# Editing an antibody Fv against the ATPase inhibitor subunit zeta

## The starting design

The starting design is an antibody Fv modelled against ATPase inhibitor subunit zeta from Inquilinus, where it sits over a short loop and the helix that follows.

Target sequence: MTSLDSRERAIEAAFQHDQETAFRIRTRRDRLLGFWAAELIGFAGAVADAYAADLVAEGVEQRQGSAIARKVRHDLAAHGVSLSAHRLGRKIDALERLARQQVMDESGALAKE

Starting design: VH: QVQLQQSRAELARPGASVKMSCKASGYTSSFYLIQWVKQRPGQALEWIGYILISAGISKNNQKFKDKATLTADKSSSTAYMQLSSLTSDDSAVYYCARPELLEIYWGQGTTLTVSS VL: DIVLTQSPAILSVTPGDSVSLSCRASQSVRNYFHWYQQRSHESPRLLITYATRLASGIPSRFSGNGSGTDFTLNINSVETEDFGMYFCQQADSTPETFGGGTKLEIK

The predicted pose of the binder on its target:
């Protein structure tokens, strides 16, 4: 094992860590969005939990964030909640910032240990 | 009109497993959630967990994590619950329920008797 | 888990009496709270949803009030078919939980 090989492995490990963090942030964002949408619809408890879980699962299968936005907007409309694509987009952006903060706080807590 | 039809009563021996079903019909939403509830004679109802039939996503009450396995068949709109390692404490009526926004629909119940 | 405490455990009344059944939650469940009637060997019958909303097909002599932690089911002028068990459910958080019940019996 040369020193160049060791450096290459370190770069690959850092890249994988960054991808794992991005995945955690997107997953957290979609879960937060699911609970928020569930609240607007009037879901709580097990029903809200199931809705959020369904939304997270949809986001994992779909590579595009717009698919999640379309699903949420459709589900809201089906339950009598009208929200513009623009307002939903701003909410998703806000929830992504919150998700990032939560994921980073969790990573920082583990690092201090 | 939402209707939940549960499988017939079961008689089982301790240590065995049973699998009961809840077939749903008359639904109007793609978000298709079935909850399971246990009631022993003279006791309060206990929430076991849920299965989202459309996606196969389930979650158990921690109390039932190793007791109940929730599955579904999307094509037949049927939820299943398998109870394992049966004991006399598992003798109960088991209900499925479907919460809608303004109503909650209940199946007729499946009675399980565990006897030696 | 959220504990629902019902009182009284048994309520003995004569048909025509008006009664109130109490359910208290160990923490707020907002209005995600339901009341049921259950006769022997039958499925639960939904009476009240969201603390105050009368379920489909339920007579107007039934009503519910409360929010947060304290909930009441009222039955005005009890009829003979009203005797049986009554219990509450919170659906605000998982695991969902149920009260131990109040038995409404004829005096």
């Amino acid at each position: 094992m040369t020193s160049l090989d060791s450096r290459e492995r370190a770069i690959e490990a850092a890249f994988q860590h960054d991808q794992e963090t991005a995945f955690r942030i997107r997953t957290r964002r979609d879960r937060l969005l699911g609970f928020w949408a569930a609240e607007l619809i009037g879901f709580a408890g097990a029903v809200a939990d199931a809705y959020a879980a369904d939304l997270v699962a949809e986001g994992v299968e779909q590579r595009q964030g717009s698919a999640i936005a379309r699903k949420v907007r459709h589900d809201l409309a089906a339950h009598g909640v009208s929200l513009s694509a623009h307002r939903l987009g701003r909410k998703i952006d806000a929830l992504e910032r919150l998700a990032r903060q939560q994921v980073m706080d969790e990573s920082g807590a583990l690092a201090k240990e | 009109q939402v209707q939940l039809q549960q499988s017939r009563a079961e008689l089982a021996r301790p240590g065995a497993s049973v699998k009961m079903s809840c077939k749903a019909s008359g639904y109007t939403s793609s978000f298709y959630l079935i909850q399971w509830v246990k009631q022993r004679p003279g006791q309060a109802l206990e929430w076991i967990g849920y299965i989202l039939i459309s996606a196969g996503i389930s979650k158990n009450n921690q109390k039932f994590k190793d007791k109940a396995t929730l599955t579904a068949d999307k094509s037949s709109s049927t939820a299943y619950m398998q109870l394992s390692s049966l004991t006399s404490d598992d003798s109960a009526v088991y209900y499925c329920a479907r919460p809608e926004l303004l109503e909650i629909y209940w199946g007729q119940g499946t009675t399980l008797t565990v006897s030696s | 888990d959220i504990v629902l405490t019902q009182s009284p455990a048994i309520l003995s009344v004569t048909p025509g009496d008006s009664v109130s059944l109490s359910c208290r939650a160990s923490q707020s469940v907002r209005n995600y709270f339901h009341w049921y009637q259950q006769r022997s060997h039958e499925s639960p019958r939904l009476l009240i949803t969201y603390a105050t909303r009368l379920a489909s097909g339920i007579p107007s002599r039934f009503s519910g009030n409360g929010s947060g932690t304290d909930f009441t089911l009222n039955i005005n002028s009890v009829e003979t078919e009203d005797f049986g068990m009554y219990f509450c459910q919170q659906a605000d958080s998982t695991p969902e939980t149920f009260g131990g019940g109040t038995k409404l019996e004829i005096k």

Residues are numbered sequentially along each chain, not by an antibody scheme. Every structure and binding outcome here comes from computation rather than measurement.

On the target helix, heavy-chain F31, L33 and P99 gather around V47, with the first two also covering target A50. Heavy-chain Y50 lies against target A46 and A50 and hydrogen-bonds to target D49, which forms a salt bridge with heavy-chain K59. Heavy-chain L101 and light-chain Y32, D92 and T94 meet the target loop, G42 to G45. This is the initial working design, and each trial builds on the working design of the moment.

## Trial 1: heavy-chain Y50F + light-chain S93R

With heavy-chain Y50F + light-chain S93R, predicted affinity worsens sharply. Phenylalanine lacks the hydroxyl that bonds to target D49, while arginine adds bulk and charge where serine only grazes target G45. The variant cannot be placed reliably, so neither edit can be singled out. Both are dropped.

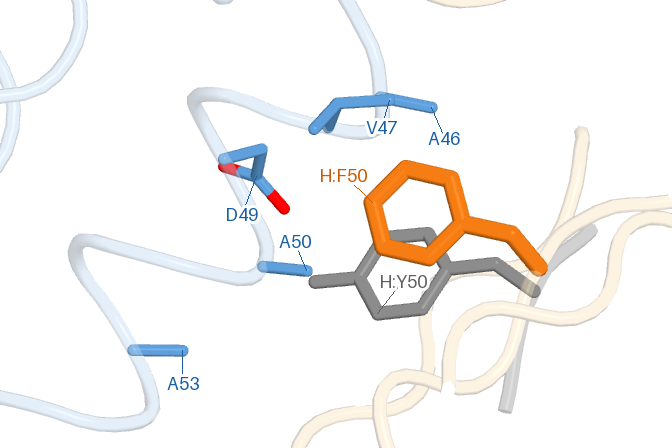
Heavy-chain Y50F laid onto the earlier pose, with the old side chain gray, the new one orange, and target A46, D49 and A50 among the blue residues. Here and below, any dashes link polar atoms that lie close in one sampled model; some don't hold up in repeat predictions, and the text doesn't count them.

## Trial 2: heavy-chain Y50F + P99L + light-chain Y50S

For the heavy-chain Y50F + P99L + light-chain Y50S variant, the interface is predicted to bind worse. The hydroxyl facing target D49 goes again, along with a rigid proline against target V47 and a light-chain ring that brushes target G42. No dependable pose emerges to separate these effects, and the working design stands.

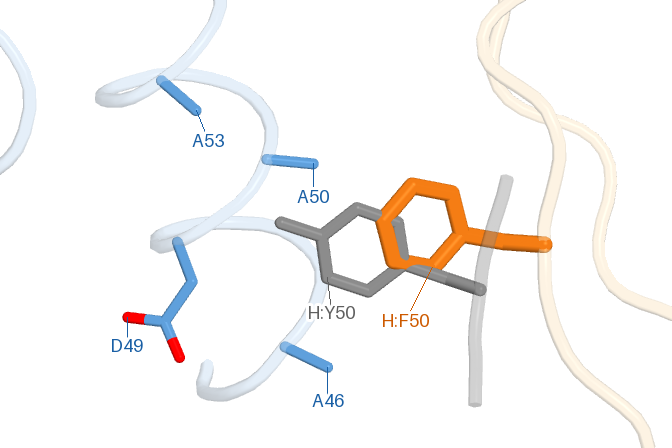
Heavy-chain Y50F beside target A46, D49, A50 and A53.

## Trial 3: heavy-chain L52Y

The heavy-chain L52Y substitution reduces predicted affinity. Tyrosine rests against target D54 just as leucine does, while target A46 trades its contact with heavy-chain W47 for one with heavy-chain L33. The larger ring may shift the fit without gaining a new partner. Leucine stays.

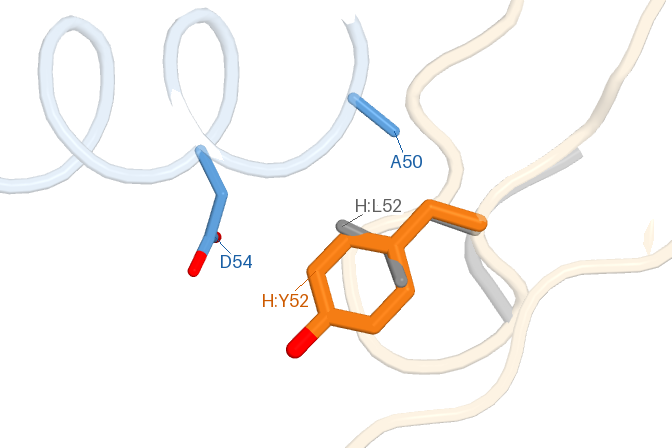
Heavy-chain L52Y with target A50 and D54.

## Trial 4: heavy-chain L33S

Taken alone, heavy-chain L33S is expected to bind far less tightly than the working design. Leucine covers target V47 and A50, and the serine variant has no reliable pose. A short polar side chain probably leaves this nonpolar patch poorly covered. The edit is discarded.

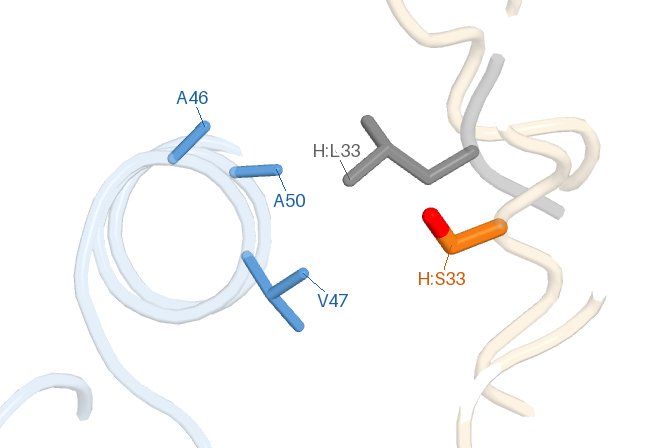
Heavy-chain L33S near target A46, V47 and A50.

## Trial 5: heavy-chain I57M

Carrying heavy-chain I57M, the binder is impaired in modelled binding. Both side chains touch target A53, so the contacts do not explain the loss. Flexible methionine may cost more to hold still than branched isoleucine, which is retained.

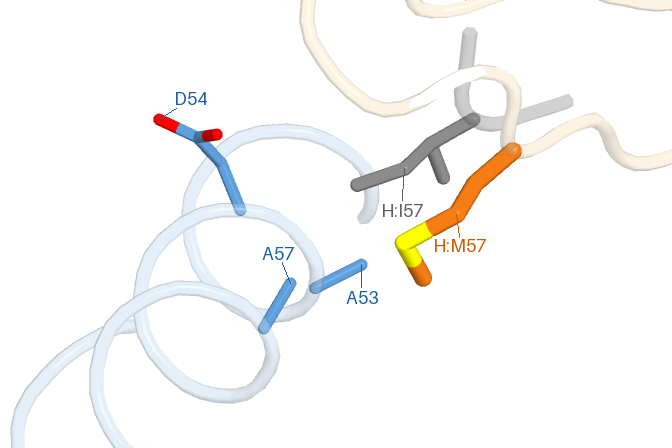
Heavy-chain I57M with target A53, D54 and A57.

## Trial 6: heavy-chain I57R + light-chain Y32W

Under heavy-chain I57R + light-chain Y32W, the interface is predicted to weaken. A charged side chain replaces the nonpolar contact with target A53, and a larger ring replaces the tyrosine against target G42 and A44. Either could disturb the fit, but there is no trustworthy pose to consult. Neither is kept.

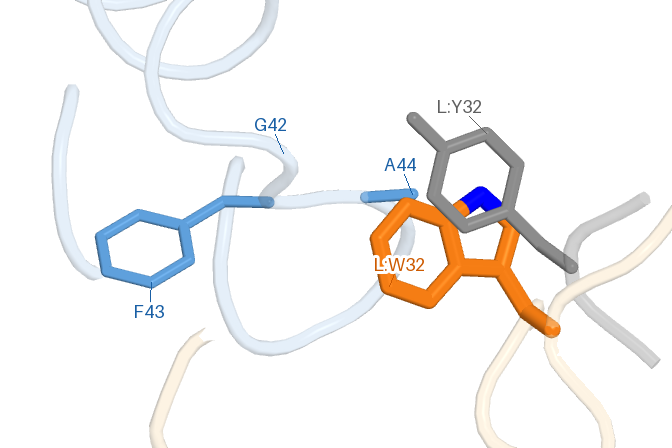
Light-chain Y32W beside target G42, F43 and A44.

## Trial 7: heavy-chain Y50W

With heavy-chain Y50W, predicted affinity improves. Tryptophan keeps the contacts with target A46 and A50, and lies against target D49 instead of hydrogen-bonding to it. Elsewhere, heavy-chain L101 loses touch with target G42.

Alanines leave a helix face fairly flat, which plausibly suits a broad ring. The hydrogen bond appears dispensable when tryptophan is present, so be cautious about blaming its loss for the results of the Y50F combinations. Heavy-chain W50 enters the working design.

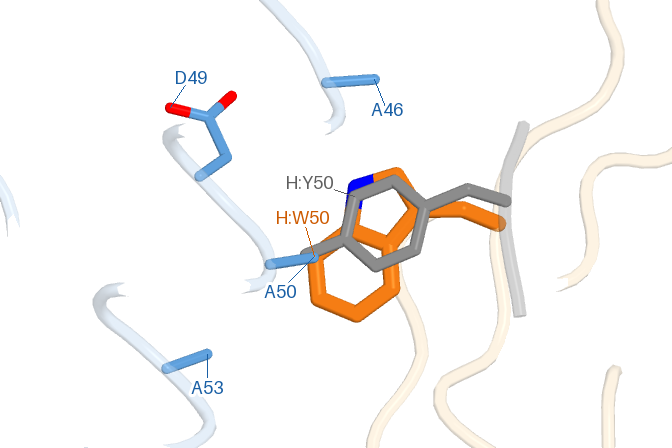
Heavy-chain Y50W with target A46, D49, A50 and A53.

## Trial 8: heavy-chain S30T + light-chain T94S

For the heavy-chain S30T + light-chain T94S variant, the modelled interface binds better. Heavy-chain S30 has no steady partner, whereas threonine hydrogen-bonds to K71 and D75 on another target helix. The smaller light-chain S94 keeps target A46 but gives up target G45.

The neighbors adjust too. Heavy-chain F31 gains target F43 and D54, and heavy-chain L52 takes over target A53 from heavy-chain I57. Heavy-chain W50 leaves target D49, and light-chain Y32 loses a hydrogen bond to the target G42 backbone. Threonine's branch may help orient its hydroxyl, but the gain belongs to the pair of edits, and both are carried forward.

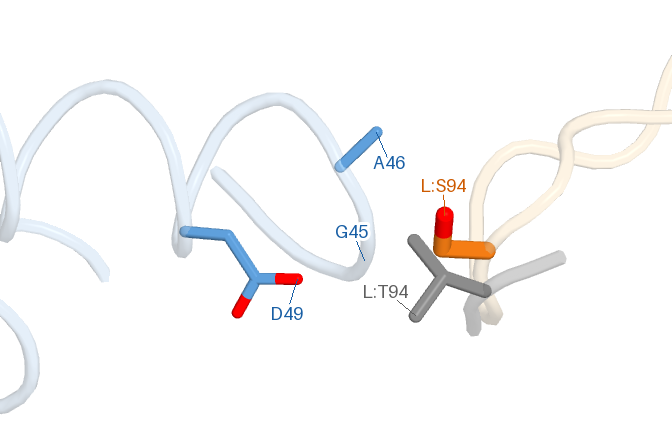
Light-chain T94S near target G45, A46 and D49.

## Trial 9: light-chain Y32F + F33L

The light-chain Y32F + F33L substitutions are roughly neutral for predicted affinity. Phenylalanine covers target G42 and A44 as tyrosine does, suggesting that the ring matters more than its hydroxyl. Light-chain position 33 has no steady target contact in either form, and light-chain Y50 loses its packing against target G42. The working design is unchanged.

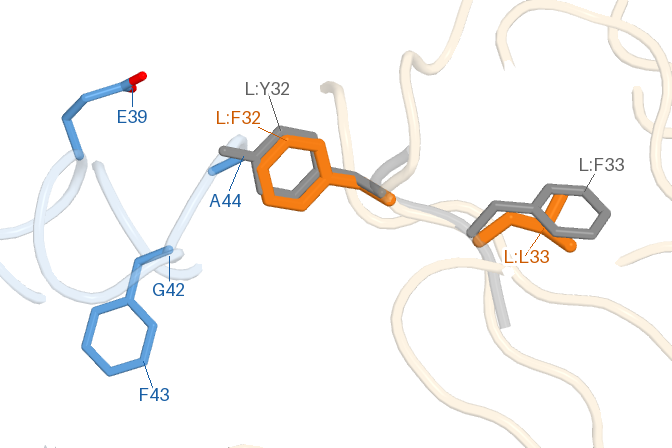
Light-chain Y32F + F33L with target E39, G42, F43 and A44.

## Trial 10: heavy-chain L101I

On its own, heavy-chain L101I is expected to bind about as tightly as the working design. Leucine now rests on target H79, whereas isoleucine meets target I41, G42 and F43. Hydrogen bonds appear from heavy-chain T30 to target D75, involving backbone, and from heavy-chain E100 to target H79, while light-chain Y50 stops packing against target G42. New contacts need not add up to a net gain, and leucine stays.

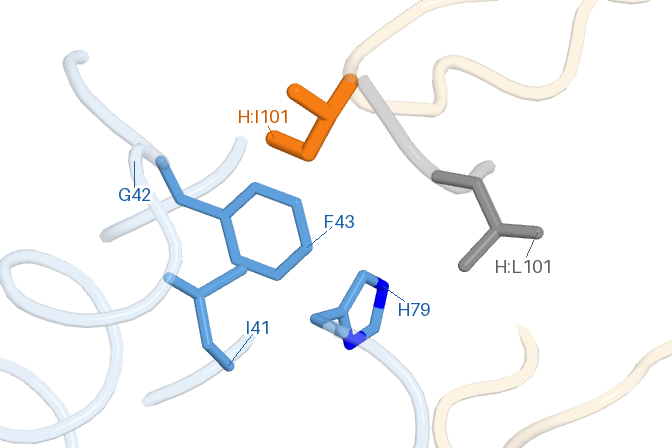
Heavy-chain L101I with target I41, G42, F43 and H79, the old binder laid onto the new pose.

## Trial 11: heavy-chain S29R + F31Y + L33Y

Carrying heavy-chain S29R + F31Y + L33Y, the binder is severely impaired in predicted binding. Heavy-chain S29 has no steady contact, but F31 spans target F43, V47, A50, Y51 and D54, and heavy-chain L33 shares target V47 and A50. Tyrosines may crowd this largely nonpolar patch or bury unpaired hydroxyls. With simultaneous edits and no reliable pose, that remains an inference. All are dropped.

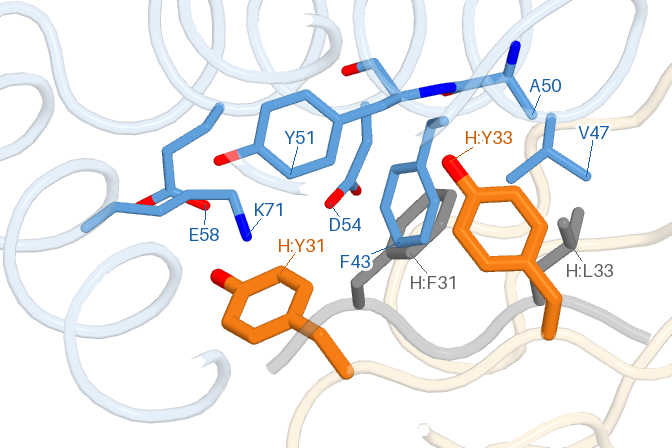
Heavy-chain F31Y + L33Y laid onto the earlier pose, near target F43, V47, A50, Y51 and D54.

## Trial 12: heavy-chain Y32R + A55S + light-chain Y32F

Under heavy-chain Y32R + A55S + light-chain Y32F, the computed interface becomes stronger. The contacts do not show why. Before and after, heavy-chain position 32 has no steady partner, heavy-chain position 55 only skims target A57, and the light-chain ring covers target G42 and A44. Light-chain Y32F also appears in the neutral pair of trial 9, but that does not isolate its effect. All three edits join the working design.

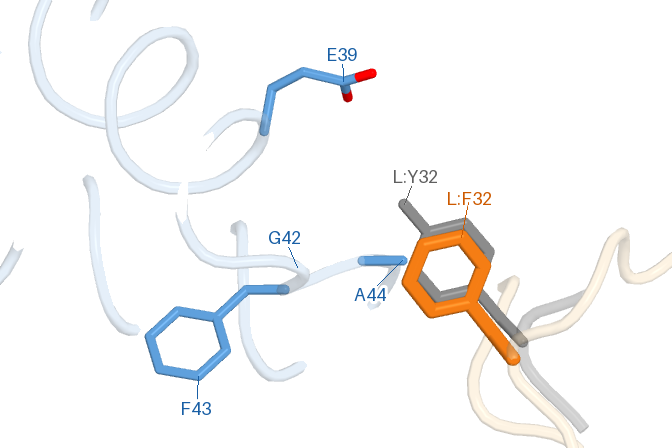
Light-chain Y32F beside target E39, G42, F43 and A44.

## Trial 13: heavy-chain S29R

With heavy-chain S29R, predicted affinity worsens. Serine has no steady contact, and arginine only brushes target A78 and H79. Meanwhile, heavy-chain T30 gains contact with target H79 but loses its hydrogen bond to target K71, and light-chain F32 leaves target G42. The long side chain seems to unsettle its surroundings for little return, so serine stays.

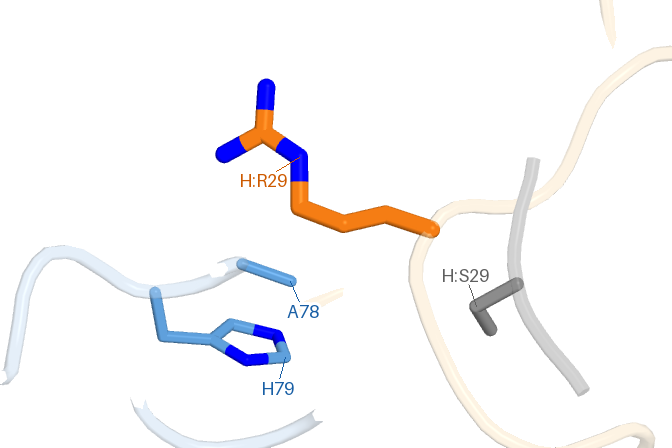
Heavy-chain S29R near target A78 and H79, the old binder laid onto the new pose.

## Trial 14: heavy-chain L101R + light-chain A91V

For the heavy-chain L101R + light-chain A91V variant, predicted binding is about the same. Leucine lies on target A78 and H79. Arginine keeps H79 and reaches target I41, both packing against it and hydrogen-bonding to its backbone. Light-chain position 91 stays at the fringe of target A44 and G45.

Heavy-chain W50 regains target A46 and heavy-chain E100 bonds to target H79, while light-chain F32 loses target G42. These changes may offset one another. Neither edit is kept.

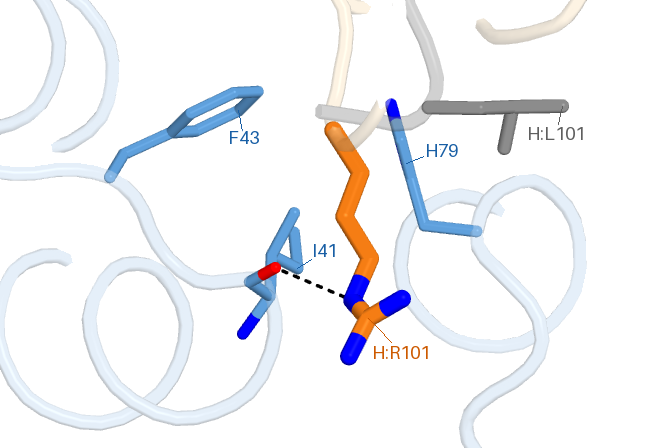
Heavy-chain L101R with target I41, F43 and H79, the old binder laid onto the new pose.

## Trial 15: heavy-chain L102V

The heavy-chain L102V substitution is about neutral for modelled affinity. Leucine touches target H79, while the shorter valine has no steady partner, which suggests that this contact contributes little. The working design keeps leucine.

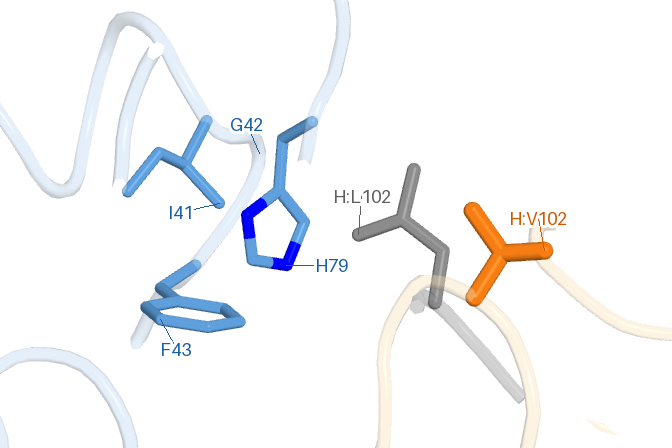
Heavy-chain L102V with target I41, G42, F43 and H79.

## The final design

The best design overall comes from trial 12 and is predicted to bind far better than the start. It carries heavy-chain S30T + Y32R + Y50W + A55S and light-chain Y32F + T94S, and its interface is modelled with confidence.

Final design: VH: QVQLQQSRAELARPGASVKMSCKASGYTSTFRLIQWVKQRPGQALEWIGWILISSGISKNNQKFKDKATLTADKSSSTAYMQLSSLTSDDSAVYYCARPELLEIYWGQGTTLTVSS VL: DIVLTQSPAILSVTPGDSVSLSCRASQSVRNFFHWYQQRSHESPRLLITYATRLASGIPSRFSGNGSGTDFTLNINSVETEDFGMYFCQQADSSPETFGGGTKLEIK

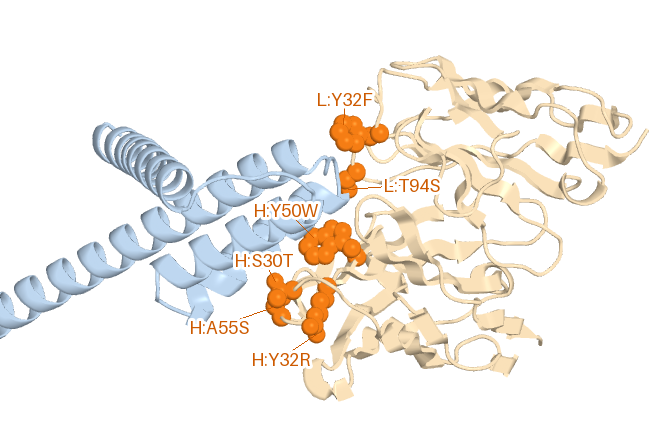
The whole final complex, with the target pale blue, the binder pale orange and side chains that differ from the start as orange spheres.

## What this target wants from a binder

The predictions favor nonpolar cover for the target's alanine-rich helix. Heavy-chain F31 and L33 enclose target V47 and A50, flanked by heavy-chain W47 on target A46 and heavy-chain L52 on target A53 and D54. A broad aromatic ring suits heavy-chain position 50, where tryptophan is the only improvement isolated as a single edit.

Around this core, the favored design has threonine at heavy-chain position 30 bonding to target K71, phenylalanine at light-chain position 32 over target G42 and A44, and a small serine at light-chain position 94 against target A46. Each is supported only in combination with other edits. Light-chain Y50 and the light-chain D92 backbone hydrogen-bond to the target backbone at G42 and G45, respectively. Heavy-chain positions 101 and 102 tolerate the alternatives tried.

The predictions argue most clearly against serine at heavy-chain position 33, and also against heavy-chain L52Y, I57M and S29R. Combinations containing heavy-chain Y50F, tyrosines at heavy-chain positions 31 and 33, or heavy-chain I57R + light-chain Y32W fare poorly too, although the individual edits cannot be blamed.